# Fitting a minibinder to a bacterial L,D-transpeptidase domain

How can one small protein satisfy a site that mixes polar strand backbones, oily side chains, aromatic loops and charged arginines? Burying nonpolar surface is favorable, but each polar group taken out of water needs a new partner. Here a 69-residue minibinder faces that problem on a bacterial L,D-TPase catalytic domain-containing protein. All structures and binding changes come from computer predictions of each variant's interface, and none is measured.

Target sequence: MPDFLAEQRAYFYKGHKLIGESTVSTGKRGFDTPPGRYHVIEKDKYHVSSEFGDYVNGRGEVMKSNIDVRKDAQPAGTHFDGAHMPYFMRFNGGYGMHAGYVPRFRASHGCIRLPARMARHFFENATDNTSVIVKED

Starting binder: GERFEAEDADGNPESPPEVVVPPGPPPDESLADDPASVARFEALSRLRNRLIRAGSHDFERVEAIVRAL

In silico complex, binder last:
Amino acid sequence: MPDFLAEQRAYFYKGHKLIGESTVSTGKRGFDTPPGRYHVIEKDKYHVSSEFGDYVNGRGEVMKSNIDVRKDAQPAGTHFDGAHMPYFMRFNGGYGMHAGYVPRFRASHGCIRLPARMARHFFENATDNTSVIVKED
Amino acid sequence: GERFEAEDADGNPESPPEVVVPPGPPPDESLADDPASVARFEALSRLRNRLIRAGSHDFERVEAIVRAL
């Protein structure tokens, strides 16, 4: 089998020059990354989600995982531990690009996950003039 | 007088920078429906988050640790 099967990718252009190409993982079924033409509206190297994460106890043990704070009741004796989103590049409300674990399938809650080195590269080269174009299948 | 880089002023104008996420080849959706693959993704994502929470801000090193598993 070829080593490159079924990889979703993103491309960073400056003019007609490709300056970065990354594997990515976008929103999973039911959490599709919305197609559209956007731009980078905020950058935050140390972003932490206020909505998605885990509930953990005082010993740091995960008591309930894959939390959406709008839907999941907080167990007694726990606190919310938001998912870390390094190199966050917001493009649409709660959606952005960021460093995260990138599997070979669509896995996120809508954000675009990149490997850390490429997330840093995109972050260092993105400005508020950088368009983000999410194409529909 | 001012001096300008030829790339910036006098040649073909460059388009604004852009990140394009095309509809690439379909991802392997059999993995997305495989409970073991999803569980692994979730476990590795939690480990990554825990390392960062514990104070590791070398995100490339965090990723290397996670990938080694």
């Amino acid at each position: 089998m070829p080593d490159f099967l079924a990889e979703q990718r993103a491309y960073f252009y400056k003019g007609h020059k490709l300056i970065g190409e990354s594997t990515v993982s976008t929103g999973k079924r039911g959490f599709d990354t919305p197609p559209g033409r956007y731009h980078v509206i905020e950058k935050d190297k140390y972003h932490v989600s206020s909505e998605f994460g885990d509930y953990v106890n005082g010993r740091g043990e995960v008591m309930k995982s894959n939390i959406d704070v709008r839907k999941d009741a907080q167990p007694a004796g726990t606190h919310f531990d938001g998912a870390h989103m390094p190199y966050f590049m917001r493009f649409n409300g709660g959606y952005g690009m960021h460093a995260g674990y990138v599997p070979r399938f669509r896995a996120s809650h809508g954000c675009i996950r990149l490997p850390a080195r490429m997330a840093r590269h995109f972050f260092e080269n993105a400005t508020d003039n950088t368009s983000v174009i999410v194409k529909e299948d | 007088g001012e001096r300008f880089e030829a790339e910036d002023a006098d040649g073909n104008p460059e388009s604004p920078p852009e990140v394009v996420v095309p509809p690439g080849p379909p991802p392997d959706e059999s993995l997305a429906d495989d409970p073991a693959s999803v569980a692994r993704f979730e476990a590795l994502s939690r480990l990554r988050n825990r390392l960062i929470r514990a104070g590791s801000h070398d995100f490339e090193r965090v990723e290397a640790i996670v990938r080694a598993l």

Each round mutates the current lead, the best design so far. Binder residues are spelled out (valine 21), while target residues take three-letter names (Ile133).

## Round 1

Q: Proline 16 grazes Asn129, valine 21 makes backbone hydrogen bonds with Ile133 and Lys135, and glutamate 63 touches Pro115 and hydrogen-bonds to Ala116's backbone. What follows from mutating proline 16 to lysine, valine 21 to isoleucine and glutamate 63 to phenylalanine?

A: Predicted binding is much weaker, so the starting design stays. The binder shifts, and isoleucine adds packing on Ala10 and Ile112. Phenylalanine meets Gly100 and Ala116 but cannot make glutamate's hydrogen bond, one possible cost among three simultaneous changes.

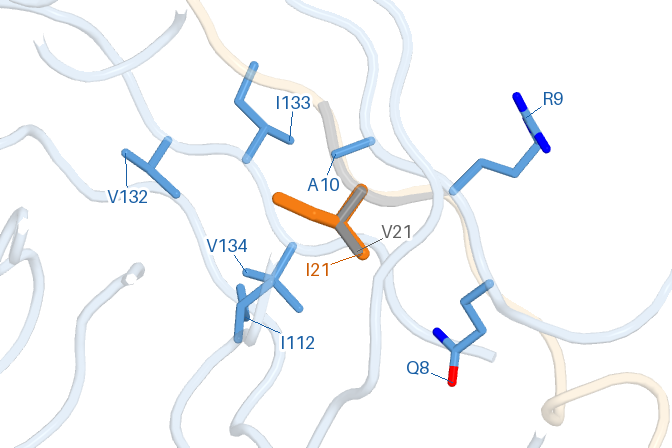
Valine 21 (old side chain, gray) to isoleucine (new, orange), with target residues in blue, including Ala10, Ile112 and Val134. Each close-up shows one of several predicted models, with close polar atoms joined by dashes; some don't hold up in repeat predictions, and the text doesn't count them.

## Round 2

Q: In the third helix, phenylalanine 59 nestles against Tyr46, Pro86 and Tyr87. How does phenylalanine 59 to asparagine fare?

A: It is predicted to be very harmful and is dropped. The binder can no longer be placed reliably, probably because a small polar amide cannot replace a ring in this aromatic cluster.

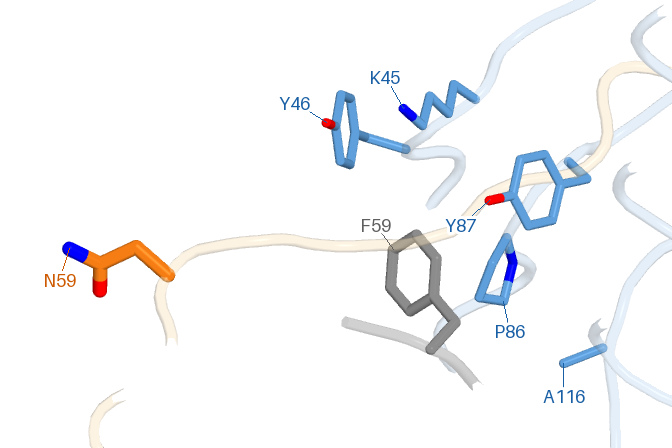
Phenylalanine 59 to asparagine, overlaid on the earlier pose near Tyr46, Pro86 and Tyr87.

## Round 3

Q: Glutamate 14 has no stable contact, asparagine 49 hydrogen-bonds to His84's backbone, and glutamate 60 pairs with Arg117 and Arg120. What about glutamate 14 to valine, asparagine 49 to glutamate and glutamate 60 to aspartate?

A: Predicted binding is weaker, and the current lead stays. In a shifted pose, glutamate 49 gains contacts with Ala83 and His84, while aspartate 60 keeps a salt bridge only to Arg120. Its shorter reach may contribute.

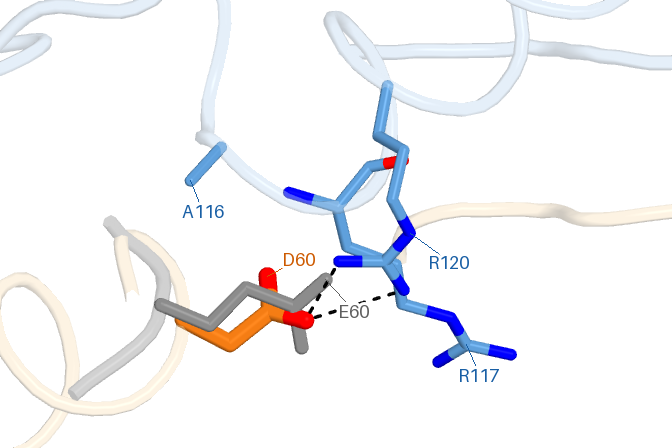
Glutamate 60 to aspartate beside Ala116, Arg117 and Arg120.

## Round 4

Q: Serine 15 brushes Gly15, glutamate 18 lies against Tyr13, Ser131 and Ile133, and serine 45 skims Tyr101 and Arg113. What happens with serine 15 to lysine, glutamate 18 to tyrosine and serine 45 to isoleucine?

A: The set is predicted to be harmful and is discarded. Lysine and tyrosine keep the old contacts, and isoleucine presses on Tyr101. Nearby, phenylalanine 41 loses Arg113 and arginine 48 loses Gly100, which may reflect crowding along the second helix.

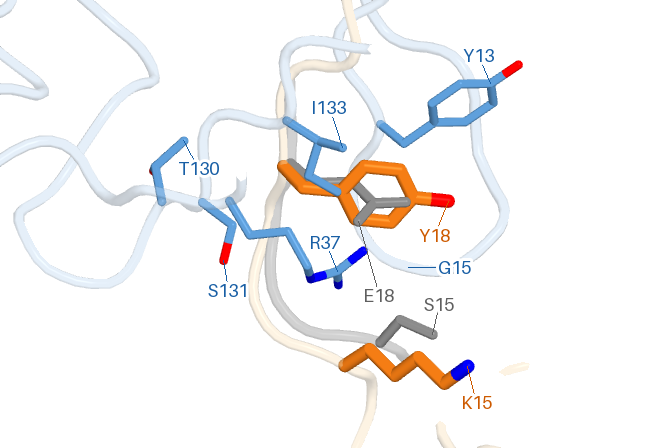
Glutamate 18 to tyrosine and serine 15 to lysine, near Tyr13, Gly15, Ser131 and Ile133.

## Round 5

Q: Proline 17 touches Thr130 and pairs with Ser131's backbone, proline 26 grazes Ala6, and leucine 44 rests on Tyr101. What comes of proline 17 to glutamate, proline 26 to valine and leucine 44 to glycine?

A: Predicted binding is far weaker, and none is kept. No dependable pose emerges to explain why, though glycine removes a packing side chain and could loosen the second helix.

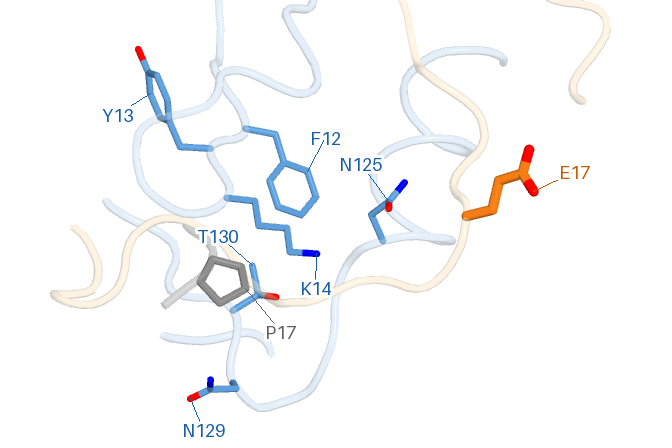
Proline 17 to glutamate, overlaid on the earlier pose near Phe12, Lys14 and Thr130.

## Round 6

Q: Leucine 31 leans on Phe105, arginine 53 forms a salt bridge with Asp81, and arginine 67 has no regular partner. How do leucine 31 to threonine, arginine 53 to leucine and arginine 67 to lysine fare?

A: Together they are predicted to be very harmful and are rejected. The binder's placement becomes uncertain. Giving up both a nonpolar contact and a charge pair is a plausible cause.

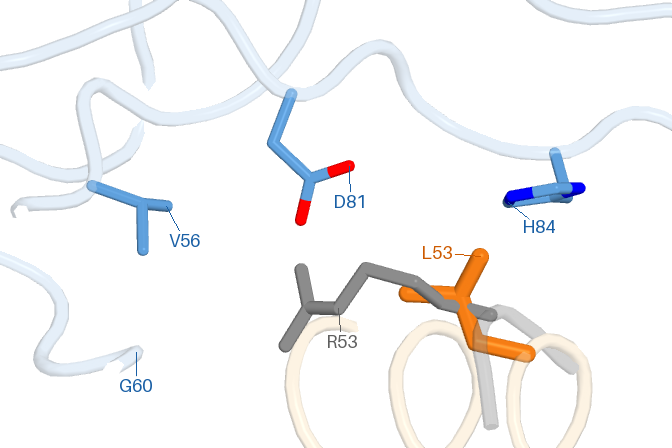
Arginine 53 to leucine near Asp81 and His84.

## Round 7

Q: Along the binder's strand, proline 17 touches Thr130, valine 19 contacts Phe12, Met97 and Phe122, and valine 21 pairs with the backbones of Ile133 and Lys135. What follows from proline 17 to valine, valine 19 to isoleucine and valine 21 to isoleucine?

A: Predicted binding is stronger, and this becomes the current lead. The backbone bonds persist, while valine 17 adds Phe12 and Lys14, isoleucine 19 adds Thr130, and isoleucine 21 adds Ala10, Ile112 and Val134. These beta-branched residues suit strands and probably fill the site better. Isoleucine 21 also appears in round 1, so it does not guarantee a gain.

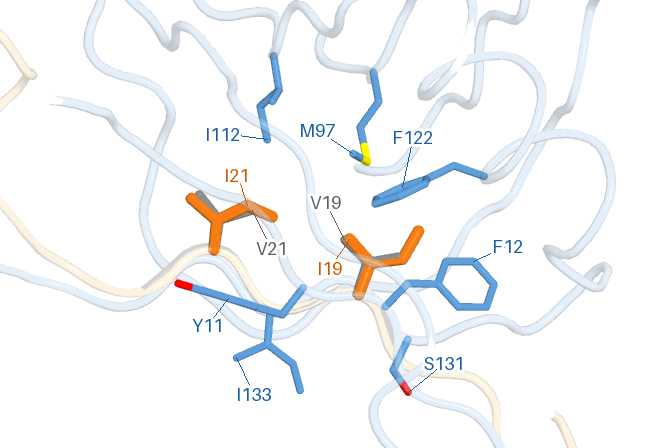
Valines 19 and 21 to isoleucine, among Phe12, Met97, Ile112 and Phe122.

## Round 8

Q: Proline 23 lies along Lys135, Glu136 and Asp137, arginine 48 touches Gly100, and glutamate 63 contacts Pro115 and Ala116. What about proline 23 to alanine, arginine 48 to phenylalanine and glutamate 63 to aspartate?

A: The trio is predicted to be helpful and is carried forward. Alanine retains Lys135, aspartate preserves the hydrogen bond to Ala116's backbone, and phenylalanine covers Pro86, Ala99 and Gly100. A ring may suit that uncharged patch better than arginine, although its contribution is not isolated.

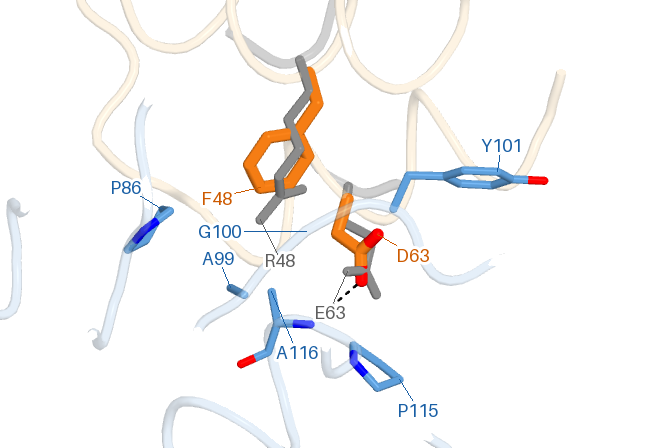
Arginine 48 to phenylalanine and glutamate 63 to aspartate, with Pro86, Ala99, Gly100 and Ala116.

## Round 9

Q: Proline 16 now pairs with Gly15's backbone, glutamate 29 forms salt bridges with Arg29 and Arg106, and isoleucine 52 touches His84 and Pro86. What results from proline 16 to glycine, glutamate 29 to methionine and isoleucine 52 to leucine?

A: The current lead stays, as predicted binding is weaker. The binder moves, with glycine bonding to Tyr13's backbone, methionine meeting Phe4 and leucine keeping the same partners. Lost salt bridges and a floppier loop could both matter.

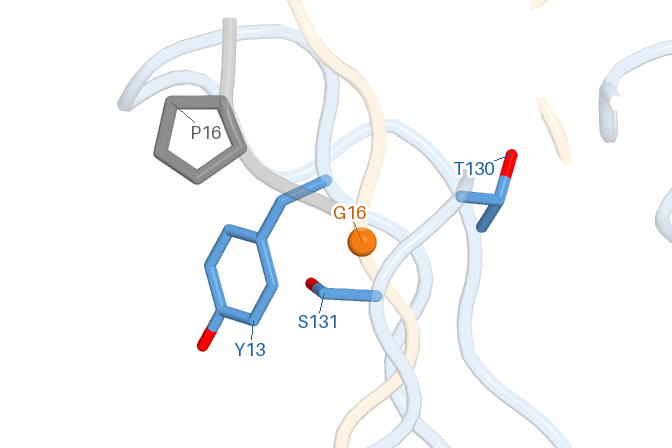
Proline 16 to glycine near Tyr13, Thr130 and Ser131, with the old binder overlaid on the new pose.

## Round 10

Q: Glutamate 2 contacts Thr23, Pro115 and Met118, isoleucine 19 sits among Phe12, Met97, Phe122 and Thr130, and leucine 31 touches Phe105. How do glutamate 2 to alanine, isoleucine 19 to aspartate and leucine 31 to arginine fare?

A: They are predicted to be harmful and are dropped. In the altered pose, alanine only skims Ala6 and Arg9, aspartate just reaches Met118, and arginine keeps Phe105 but approaches the like-charged Arg104. The oily pocket probably disfavors aspartate's charge.

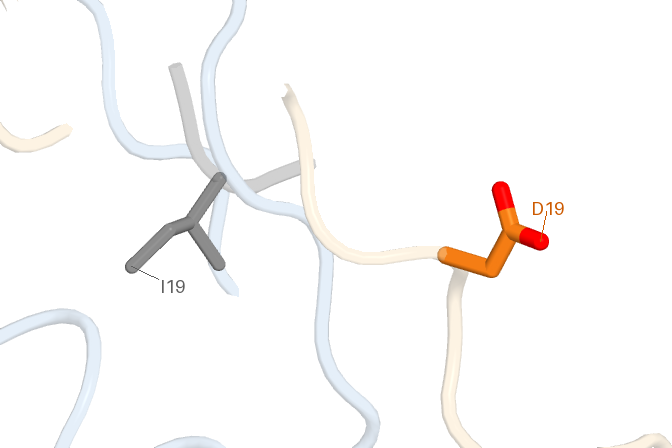
Isoleucine 19 to aspartate, with the old binder overlaid on the new pose.

## Round 11

Q: Arginine 46, in the second helix, lightly brushes Asp54, Ser65 and Asn66. What does arginine 46 to alanine do?

A: It is predicted to be harmless, but offers no clear gain and is not kept. Alanine makes no lasting contact, suggesting that arginine's glancing touches add little.

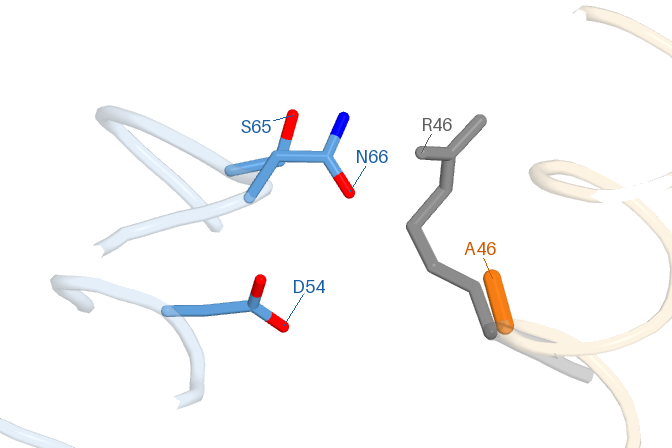
Arginine 46 to alanine near Asp54, Ser65 and Asn66.

## Round 12

Q: Phenylalanine 4 sits in a pocket including Phe12, Ile19, Met118 and Phe122, proline 27 touches Gln8 and Arg106, and asparagine 49 contacts Ala83 and His84. What follows from phenylalanine 4 to serine, proline 27 to glutamine and asparagine 49 to histidine?

A: Predicted binding is much weaker, so the current lead stands. As the binder shifts, histidine keeps the old contacts, glutamine meets Leu5, and serine finds no steady partner. Glutamate 2 and arginine 3 also lose contacts, so the ring may help anchor the binder's N-terminal loop.

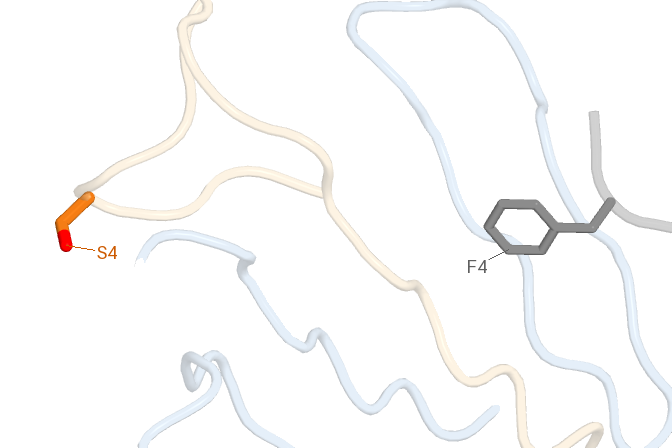
Phenylalanine 4 to serine, with the old binder overlaid on the new pose.

## Round 13

Q: Alanine 6 grazes Asn125, alanine 23 touches Lys135, and aspartate 33 pairs with Arg29. What about alanine 6 to leucine, alanine 23 to glutamate and aspartate 33 to tryptophan?

A: This combination is predicted to be very harmful and is discarded. The binder repositions, with leucine on His16, tryptophan on Phe105, and glutamate against Glu136 and Asp137. Repulsion between acids and the lost salt bridge are likely costs.

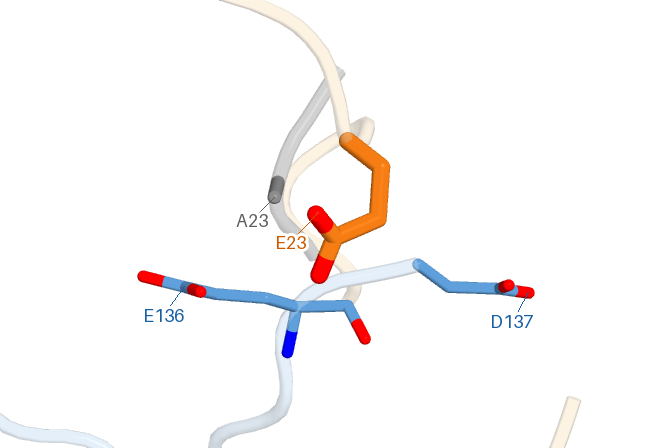
Alanine 23 to glutamate beside Glu136 and Asp137, with the old binder overlaid on the new pose.

## Round 14

Q: Phenylalanine 41, in the second helix, fits against Tyr101, Pro103, Ala107 and Arg113. How does phenylalanine 41 to tryptophan fare?

A: Predicted binding is weaker, so phenylalanine stays. Tryptophan keeps those partners and adds Phe105, which serine 37 loses. The contacts do not clearly explain the decline.

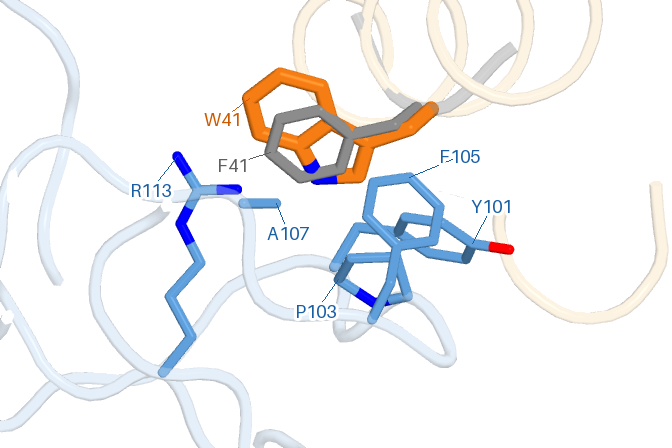
Phenylalanine 41 to tryptophan among Tyr101, Pro103, Phe105, Ala107 and Arg113.

## Round 15

Q: Serine 15 touches Lys14, alanine 23 touches Lys135, and valine 38 skims Phe105. What comes of serine 15 to proline, alanine 23 to glutamine and valine 38 to alanine?

A: The mutations are predicted to be harmful and are left behind. Proline meets Gly15, glutamine hydrogen-bonds to Lys135's backbone, and alanine 38 has no stable partner. Glutamate 2 and arginine 3 lose contacts, perhaps because proline redirects their loop.

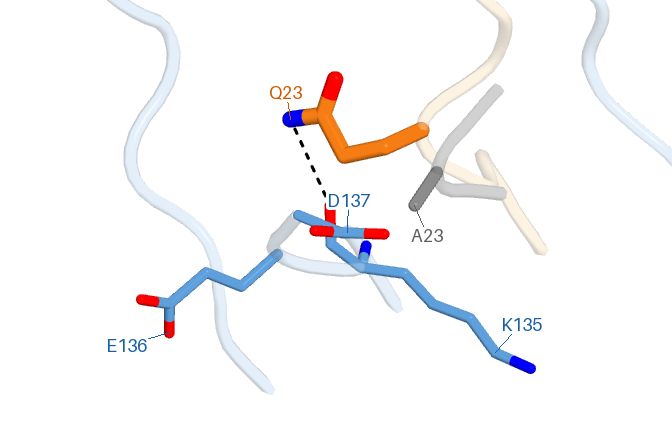
Alanine 23 to glutamine beside Lys135, Glu136 and Asp137.

## Round 16

Q: Proline 22 ends the binder's strand, resting on Tyr11. What does proline 22 to glutamate do?

A: Predicted binding is stronger, making this the current lead. Glutamate keeps Tyr11, adds Glu7 and Lys135, and forms backbone hydrogen bonds with Gln8 and Arg9. Unlike proline, it has a backbone NH to donate, and the extended pairing probably outweighs the nearby negative charge of Glu7.

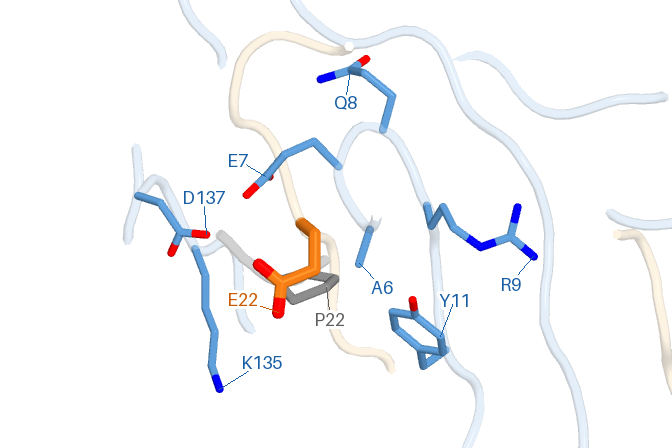
Proline 22 to glutamate with Glu7, Gln8, Arg9, Tyr11 and Lys135.

## Round 17

Q: Glutamate 18 pairs with Tyr13's backbone and lies against Ser131 and Ile133. What happens with glutamate 18 to threonine?

A: Predicted binding is essentially unchanged, and glutamate stays. Threonine makes the same contacts, suggesting that charge matters little here.

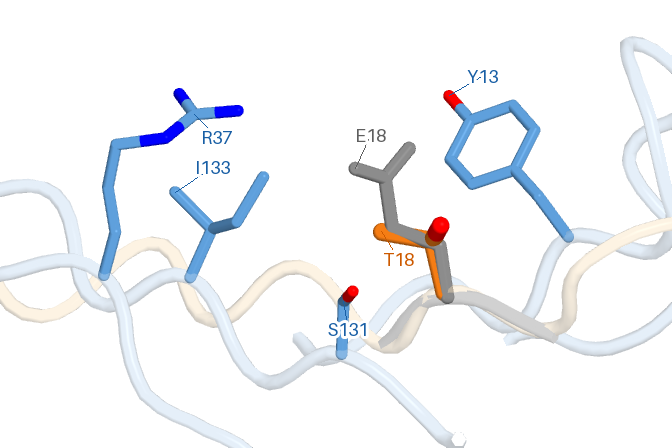
Glutamate 18 to threonine near Tyr13, Ser131 and Ile133.

## What this target wants

The best design comes from round 16 and also carries the mutations of rounds 7 and 8. Its predicted binding is far stronger than the starting binder's, with a confidently modelled interface.

Final binder: GERFEAEDADGNPESPVEIVIEAGPPPDESLADDPASVARFEALSRLFNRLIRAGSHDFERVDAIVRAL

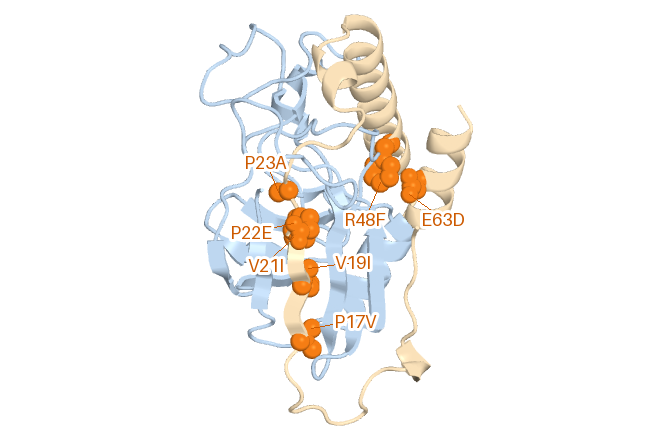
The final complex, with the target pale blue, the binder pale orange and side chains changed from the start as orange spheres.

The predictions favor a binder strand that pairs with target backbone on both sides. It does best with branched nonpolar residues at 17, 19 and 21, introduced together, and with glutamate freeing the backbone NH at 22. Phenylalanines at binder positions 4, 41, 48 and 59 cover largely nonpolar patches, with the clearest evidence at 59. Around them, acids at 29, 33 and 60 meet target arginines, arginine 53 meets Asp81, and aspartate 63 accepts a hydrogen bond from Ala116's backbone.

The predictions argue against a small polar residue at binder position 59 or a larger ring at 41. Less certainly, since these mutations come in groups, they disfavor a charge at 19, a long polar side chain at 23, removing the ring at 4, and giving up the surrounding salt bridges.